# Refining a nanobody against a Rhizobium DUF6894 protein

The surface this nanobody covers combines one face of a helix with neighbouring strands and loops, and it mixes hydrophobic side chains with several acidic ones. It belongs to our target, a DUF6894 domain-containing protein from Rhizobium, and the sequence shown may be a single domain of that protein.

Target sequence: MVMTRFYFHIRHGDQVERDLEGIEFPSVQAAEQEALKAAREMVAELVMQGQRIQDKIFEIDDEDGNRVLAVPFLSTVID

Starting nanobody: QVQLQESGGGLVQAGGSLRLSCAASGNISSVFGFGWYRQAPGKEREFVAAIYAGGYTNYADSVKGRFTISRDNAKNTVYLQMNSLKPEDTAVYYCASRSGRYWGQGTQVTVSS

Modelled complex:
Amino acid sequence: MVMTRFYFHIRHGDQVERDLEGIEFPSVQAAEQEALKAAREMVAELVMQGQRIQDKIFEIDDEDGNRVLAVPFLSTVID
Amino acid sequence: QVQLQESGGGLVQAGGSLRLSCAASGNISSVFGFGWYRQAPGKEREFVAAIYAGGYTNYADSVKGRFTISRDNAKNTVYLQMNSLKPEDTAVYYCASRSGRYWGQGTQVTVSS
């Protein structure tokens, strides 16, 4: 099975929290599904704590540093 | 700011079990993932296990099948269940965010034969 490592960086405005270790997935589609699940959970935690949903984005890079996905946290609640 | 505090370390005989806890506080909702790392005397720190928002987990090969990472969102706590412990698991165990920005102070685990 061929696995690729993806780095799930989180942007909030001008600040980026970098993912130093990454996560291996067999495809970009699998990484996207994890990003969606993670964003939903993180947003749900904010709601449960009575906090405003932050305008954050997963910016997902491959091992070469190429941006392969962007998943805004707000996209998990607007649809 | 996220603060991390480990607990649950101690002395245990080989073949035994121990459960580590990592209590997280502060702005926990900003943290995508948490990991456990360990460092034995005279060795480099090594990755043990990680858990992410969304439920994905990952393990070092040396602990697969013996260790289980889990998370209790209501308590903002991450756990490491360590079964079938071996003397080579002896180390200081650290909890950290996946970004590496936040680290606990460590808890000693000693496995005797």

Numbering runs sequentially along each chain and follows no antibody scheme. All structures and effects on binding here are a model's computed estimates, not measurements.

At the start, the binder's CDR1 sets F32 among target F8, I23, A38, M42 and F58. CDR2 lies against the target's helix and I23, while CDR3 and framework Y37 meet target E17 and E21. Each round mutates the current lead, the best design so far, and is compared with it.

## Round 1: positions 53, 54 and 99

The binder mutations are A to G at position 53, G to S at position 54 and S to D at position 99. In CDR2, A53 rests on target A38, E41 and M42, and the G54 backbone hydrogen-bonds to target E41. In CDR3, S99 hydrogen-bonds to target E17.

The predicted interface is far worse than the starting design's, and no reliable pose emerges. Aspartate may repel target E17, and glycine removes a packing methyl group, but the effects cannot be separated.

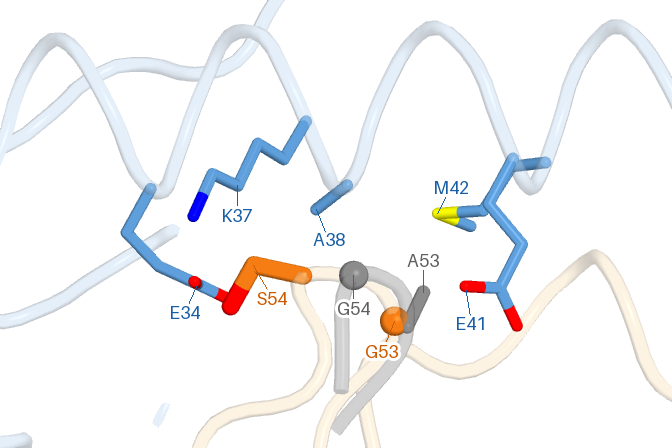
G54S and A53G overlaid on the earlier pose near target A38, E41 and M42, with old side chains gray, new ones orange and target residues blue. Dashes in these pictures mark polar contacts in a single prediction; a bond that most other predictions lack is treated as absent in the text.

## Round 2: position 29

We change S to L at position 29 in CDR1, where the serine leans on target L46.

Swapping in leucine is expected to leave an equally good binder, so the lead stays. L29 lies against target E45 instead. Binder R71 gains a salt bridge to target E41, while binder F32 loses touch with target M42, and these changes may cancel.

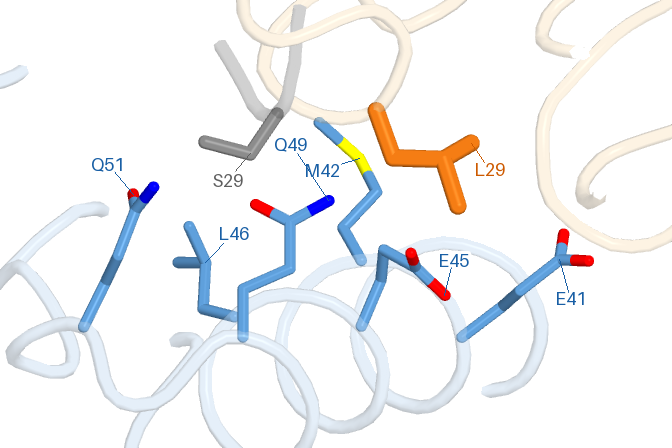
S29L beside target E45 and L46.

## Round 3: position 99

The mutation is S to T at position 99, whose serine touches and hydrogen-bonds to target E17.

This one is flagged as probably far looser in the model, which cannot place it reliably. Threonine keeps the hydroxyl, so its branch next to the backbone may be what disturbs CDR3.

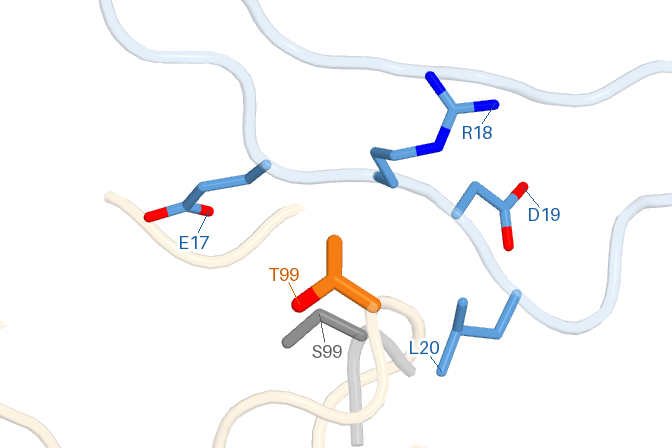
S99T near target E17, R18 and D19.

## Round 4: positions 32, 56 and 98

We change F to L at position 32, Y to V at position 56 and R to K at position 98. F32 fills the target's hydrophobic patch, Y56 covers target I23 and F25 and hydrogen-bonds to the E24 backbone, and R98 forms a salt bridge with target E21.

The variant is predicted to bind less strongly. L32 keeps target F8 and F58 and reaches I10 and D19, but leaves I23, A38 and M42. V56 meets target I23 and E34, and K98 pairs with target D19 and E21. Poorer filling of the patch is a plausible cause, though untested alone.

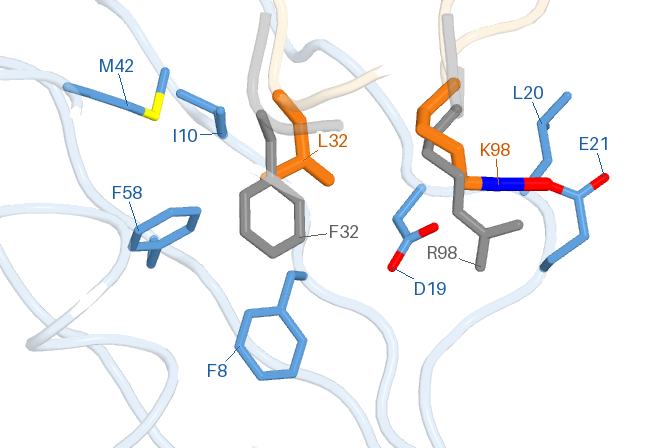
F32L and R98K with target F8, D19, E21 and F58.

## Round 5: position 29

Here we change S to D at position 29, where the serine contacts target L46.

In silico, affinity declines, and the pose is uncertain. A carboxylate probably sits poorly between the target's hydrophobic L46 and acidic E45.

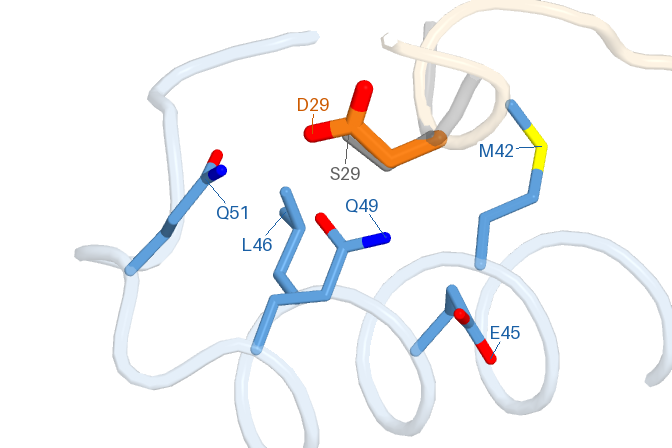
S29D near target E45 and L46.

## Round 6: positions 29, 31 and 98

The mutations are S to A at position 29, V to I at position 31 and R to S at position 98. S29 touches target L46, V31 grazes target M42, and R98 pairs with target E21.

The predicted interface is far better, and this variant becomes the current lead. A29 nestles against both target E45 and L46, while I31 still only grazes M42. S98 gives up the salt bridge and forms a backbone-to-backbone hydrogen bond with target L20. Smaller side chains may let the loops settle closer, but no single mutation can take the credit.

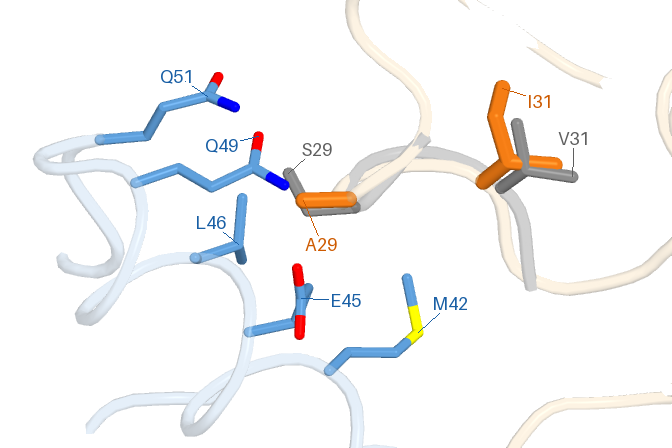
S29A and V31I near target M42, E45 and L46.

## Round 7: position 99

On the new lead we change S to K at position 99, replacing the serine that hydrogen-bonds to target E17.

Lysine is expected to give an equally good binder, and it is not kept. K99 lies along target I10 and E17 and hydrogen-bonds to the target F8 backbone. The binder's G54 trades its bonds to target K37 and E41 for one to E34. Since this long side chain is tolerated, threonine's trouble is more likely shape than size.

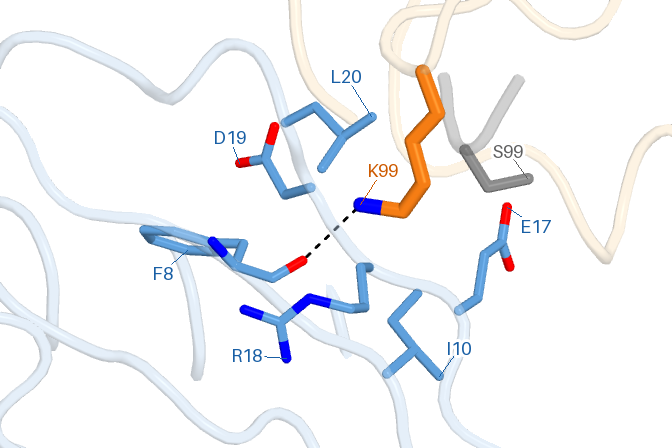
S99K with target F8, I10 and E17.

## Round 8: positions 53, 54 and 56

We change A to Y at position 53, G to S at position 54 and Y to H at position 56. A53 sits on target A38 and M42, the G54 backbone bonds to target K37 and E41, and Y56 covers target I23 and F25.

The model flags this combination as probably far looser. Y53 contacts target E41 and M42 but not A38, while S54 and H56 both hydrogen-bond to target E34. Binder Y37 stops packing against target E21. Extra bulk against the helix may displace the binder despite the new bonds.

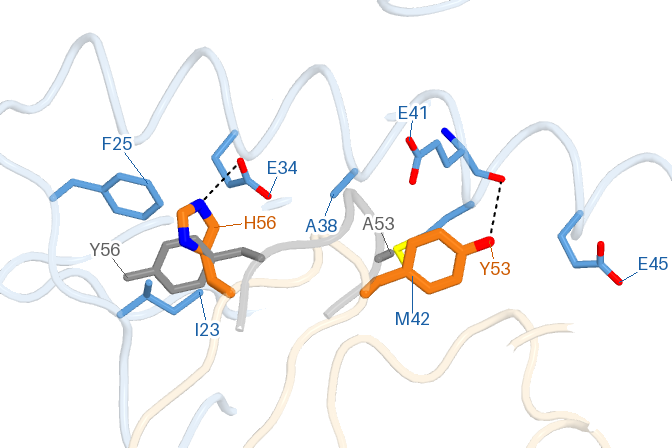
Y56H and A53Y with target I23, F25, E34, E41 and M42.

## Round 9: position 98

The mutation is S to G at position 98, whose backbone hydrogen-bonds to that of target L20.

The variant is predicted to bind far less strongly and has no dependable pose. Glycine could make the same bond, but its flexibility may leave CDR3 less able to hold the necessary shape.

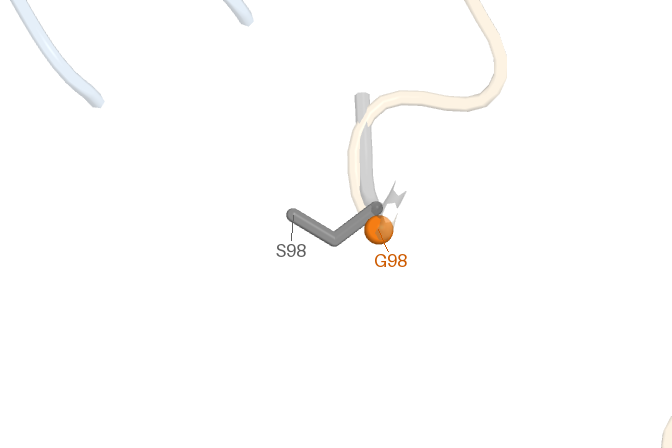
S98G, with no target residue close enough to be drawn.

## Round 10: positions 29, 30 and 100

We change A to G at position 29, S to R at position 30 and G to R at position 100. A29 rests on target E45 and L46. S30 only skims target H12, M42, L46 and K56, and G100 skims target L20.

In silico, affinity falls sharply. G29 hardly reaches the helix. R30 hydrogen-bonds to target Q51 and Q54 but brings positive charge near target K56. R100 gains a salt bridge to target E21, yet binder S98 loses its bond to target L20. These costs together may outweigh the added contacts.

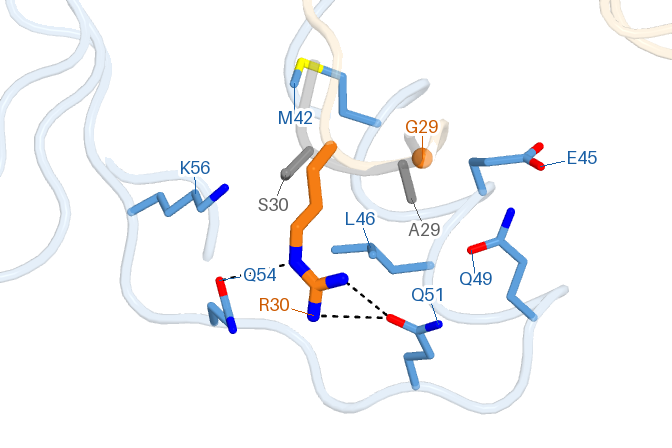
S30R and A29G near target L46, Q51, Q54 and K56.

## Round 11: position 56

We change Y to A at position 56. The tyrosine covers target I23 and F25 and hydrogen-bonds to the target E24 backbone.

The predicted interface is better, so this becomes the current lead. A56 touches target I23 and E34, and its backbone hydrogen-bonds to E34. Binder N58 gains a bond to the target G22 backbone. Removing the ring probably lets CDR2 approach more closely, with a methyl group left for packing.

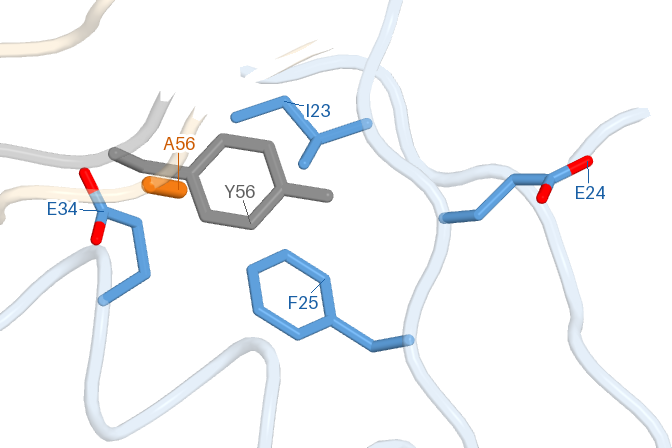
Y56A with target I23, E24, F25 and E34.

## Round 12: positions 30, 53 and 56

The mutations are S to T at position 30, A to V at position 53 and A to G at position 56. S30 lies at the edge of the interface, A53 sits on target A38 and M42, and A56 meets target I23 and E34.

Swapping these in is expected to leave a far weaker binder. T30 remains peripheral, V53 adds contact with target E41, and G56 scarcely reaches target I23 or E34. Crowding at 53 and lost packing at 56 are both possible causes.

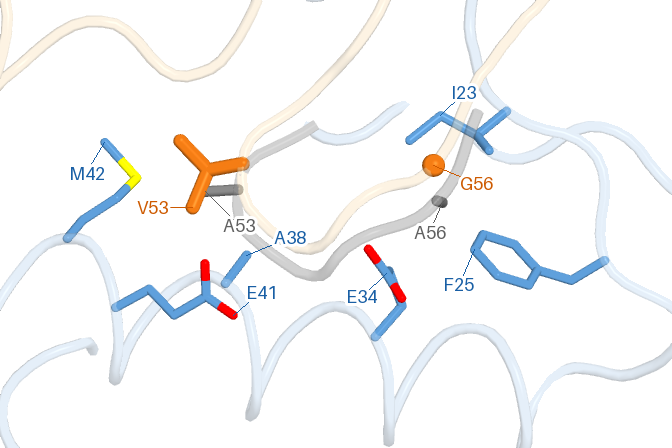
A53V and A56G with target I23, E34, A38, E41 and M42.

## Round 13: positions 28, 52 and 101

We change I to A at position 28, Y to R at position 52 and R to Y at position 101. I28 brushes target E45 and Q49, Y52 rests on target I23, and R101 in CDR3 forms a salt bridge with target E17.

This set is flagged as probably far looser in the model. R52 pairs with target D19 and bonds to the G22 backbone, but neither A28 nor Y101 holds a steady contact. Binder F32 slips off target I23 and A38. The new salt bridge apparently cannot offset the lost one and the thinner packing.

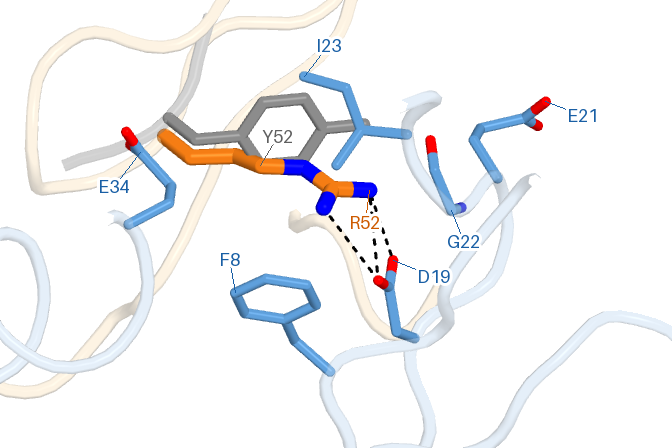
Y52R with target D19, G22 and I23.

## Round 14: positions 29, 57 and 100

We change A to P at position 29, T to S at position 57 and G to S at position 100. A29 contacts target E45 and L46, while T57 and G100 only brush target I23 and L20, respectively.

The variant is predicted to bind far less strongly, with no trustworthy pose. Adding proline or replacing glycine can restrict a loop's backbone, but there are no contacts to show which matters here.

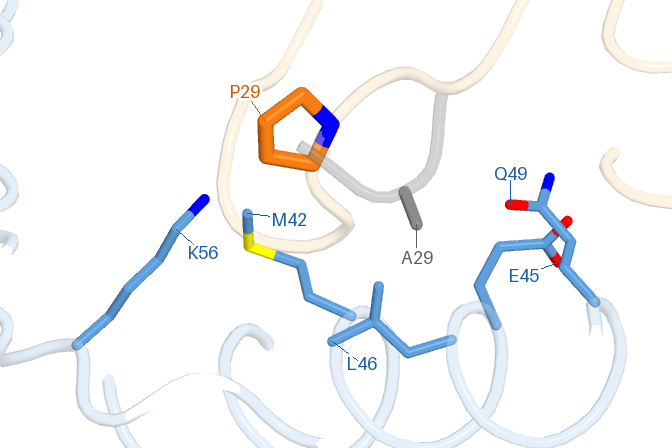
A29P overlaid on the earlier pose near target E45 and L46.

## Round 15: positions 30, 31 and 54

The mutations are S to G at position 30, I to L at position 31 and G to H at position 54. S30 and I31 both graze target M42, and in this lead the G54 backbone bonds to target E34.

In silico, affinity drops steeply. G30 and L31 stay marginal. H54 presses on target E34, K37 and A38, with its backbone bonding to E41, and binder A56 loses target I23. The histidine may wedge CDR2 away, although the CDR1 mutations could also contribute.

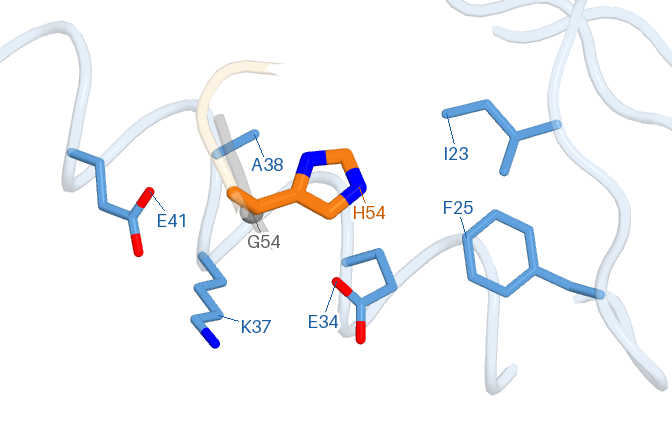
G54H with target E34, K37, A38 and E41.

## Round 16: positions 29, 56 and 58

We change A to S at position 29, A to Y at position 56 and N to D at position 58. A29 touches target E45 and L46, A56 meets target I23 and E34, and N58 bonds to the target G22 backbone.

The predicted interface is far worse. S29 swaps its packing for a hydrogen bond to target Q49, Y56 returns to target I23 and F25, and D58 has no lasting contact. Restoring tyrosine probably undoes the gain of round 11, and aspartate lacks asparagine's hydrogen-bond donor.

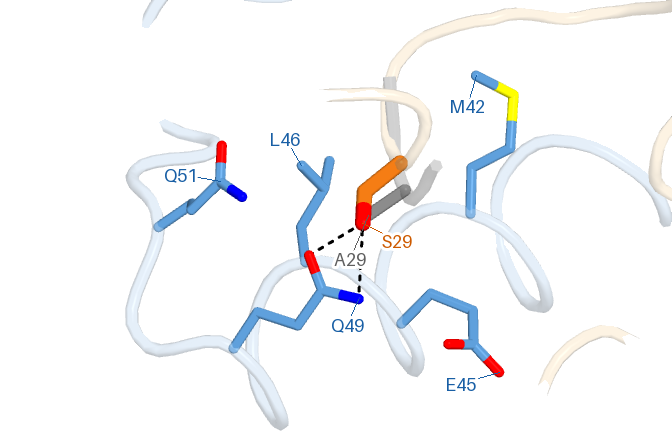
A29S near target E45, L46 and Q49.

## Round 17: position 27

We change N to R at position 27 in CDR1, where the asparagine only brushes target Q49 and Q51.

Arginine is expected to leave a far weaker binder. The pose shifts, R27 finds no steady partner, and binder A29 and A56 lose target L46 and I23, respectively. The contacts do not explain why such a peripheral mutation moves the binder.

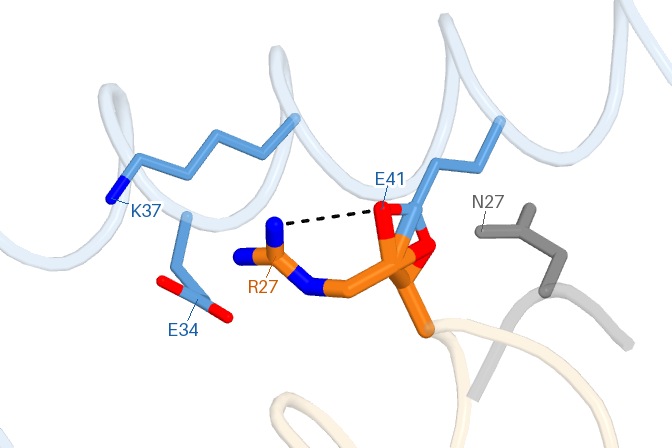
N27R with target E34, K37 and E41, the old binder overlaid on the new pose.

## Round 18: position 101

The mutation is R to F at position 101, replacing the arginine that pairs with target E17.

The model flags it as probably far looser and finds no reliable pose. Phenylalanine cannot form the salt bridge, and because it is the only mutation, this suggests that the charge pair helps anchor CDR3.

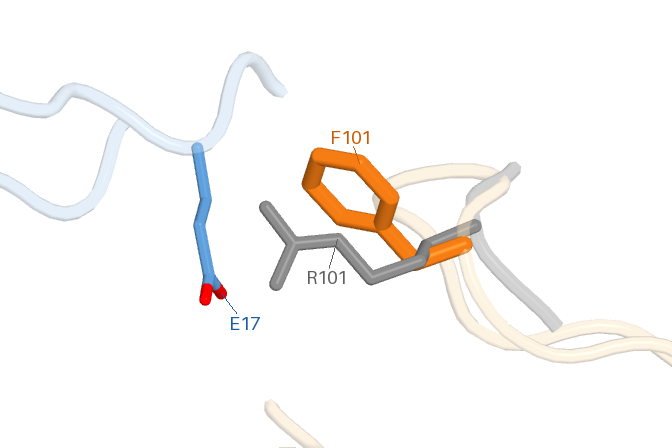
R101F near target E17.

## Round 19: positions 31, 32 and 101

We change I to L at position 31, F to Y at position 32 and R to V at position 101. I31 grazes target M42, F32 fills the hydrophobic patch, and R101 pairs with target E17.

The variant is predicted to bind far less strongly. L31 stays marginal, and Y32 keeps most of the patch, losing target M42 but gaining I10 and a hydrogen bond to E34. V101 makes no stable contact, and binder S99 also loses its bond to target E17. Given round 18, losing arginine may be explanation enough, so tyrosine's own effect remains open.

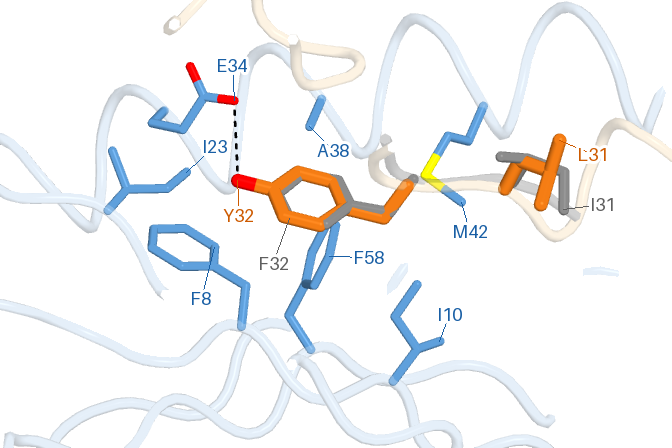
F32Y and I31L with target F8, I10, E34, M42 and F58.

## What this target wants

The best design overall comes from round 11. It carries S to A at position 29, V to I at position 31, Y to A at position 56 and R to S at position 98. Its modelled interface is confident, and it is predicted to bind far better than the starting nanobody.

Final nanobody: QVQLQESGGGLVQAGGSLRLSCAASGNIASIFGFGWYRQAPGKEREFVAAIYAGGATNYADSVKGRFTISRDNAKNTVYLQMNSLKPEDTAVYYCASSSGRYWGQGTQVTVSS

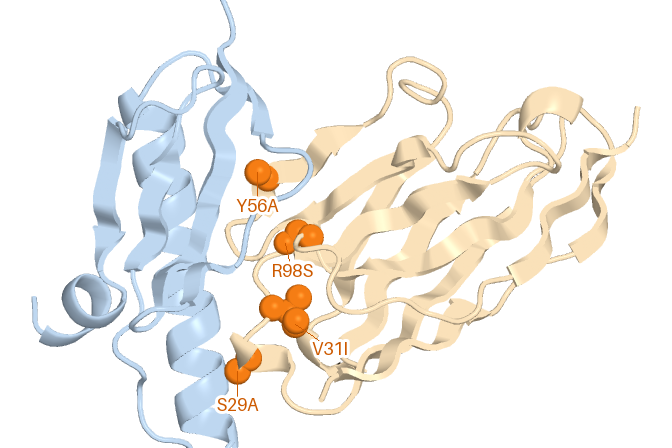
The final complex, with the target pale blue, the binder pale orange and side chains that differ from the start as orange spheres.

The predictions favor a hydrophobic anchor surrounded by small residues. Binder F32 spans target F8, I23, A38, M42 and F58, and binder Y52 adds packing on target I23. Along the target's helix, the favored binder residues are alanine at 29, 53 and 56 and glycine at 54. Of these, only the advantage of alanine at 56 is shown by a single mutation.

The favored polar contacts join binder R101 and S99 to target E17, and binder Y37 to target E21, against which binder F47 also packs. Hydrogen bonds involving backbone link binder S98 to target L20, binder N58 to target G22, and binder G54 and A56 to target E34.

The predictions argue against aspartate at binder position 29, arginine at 27, glycine at 98, threonine at 99 and loss of the arginine at 101. More tentatively, they disfavor added bulk at 53 and 54. Extra salt bridges and hydrogen bonds do not guarantee a better prediction, and a close fit appears to matter more on this surface.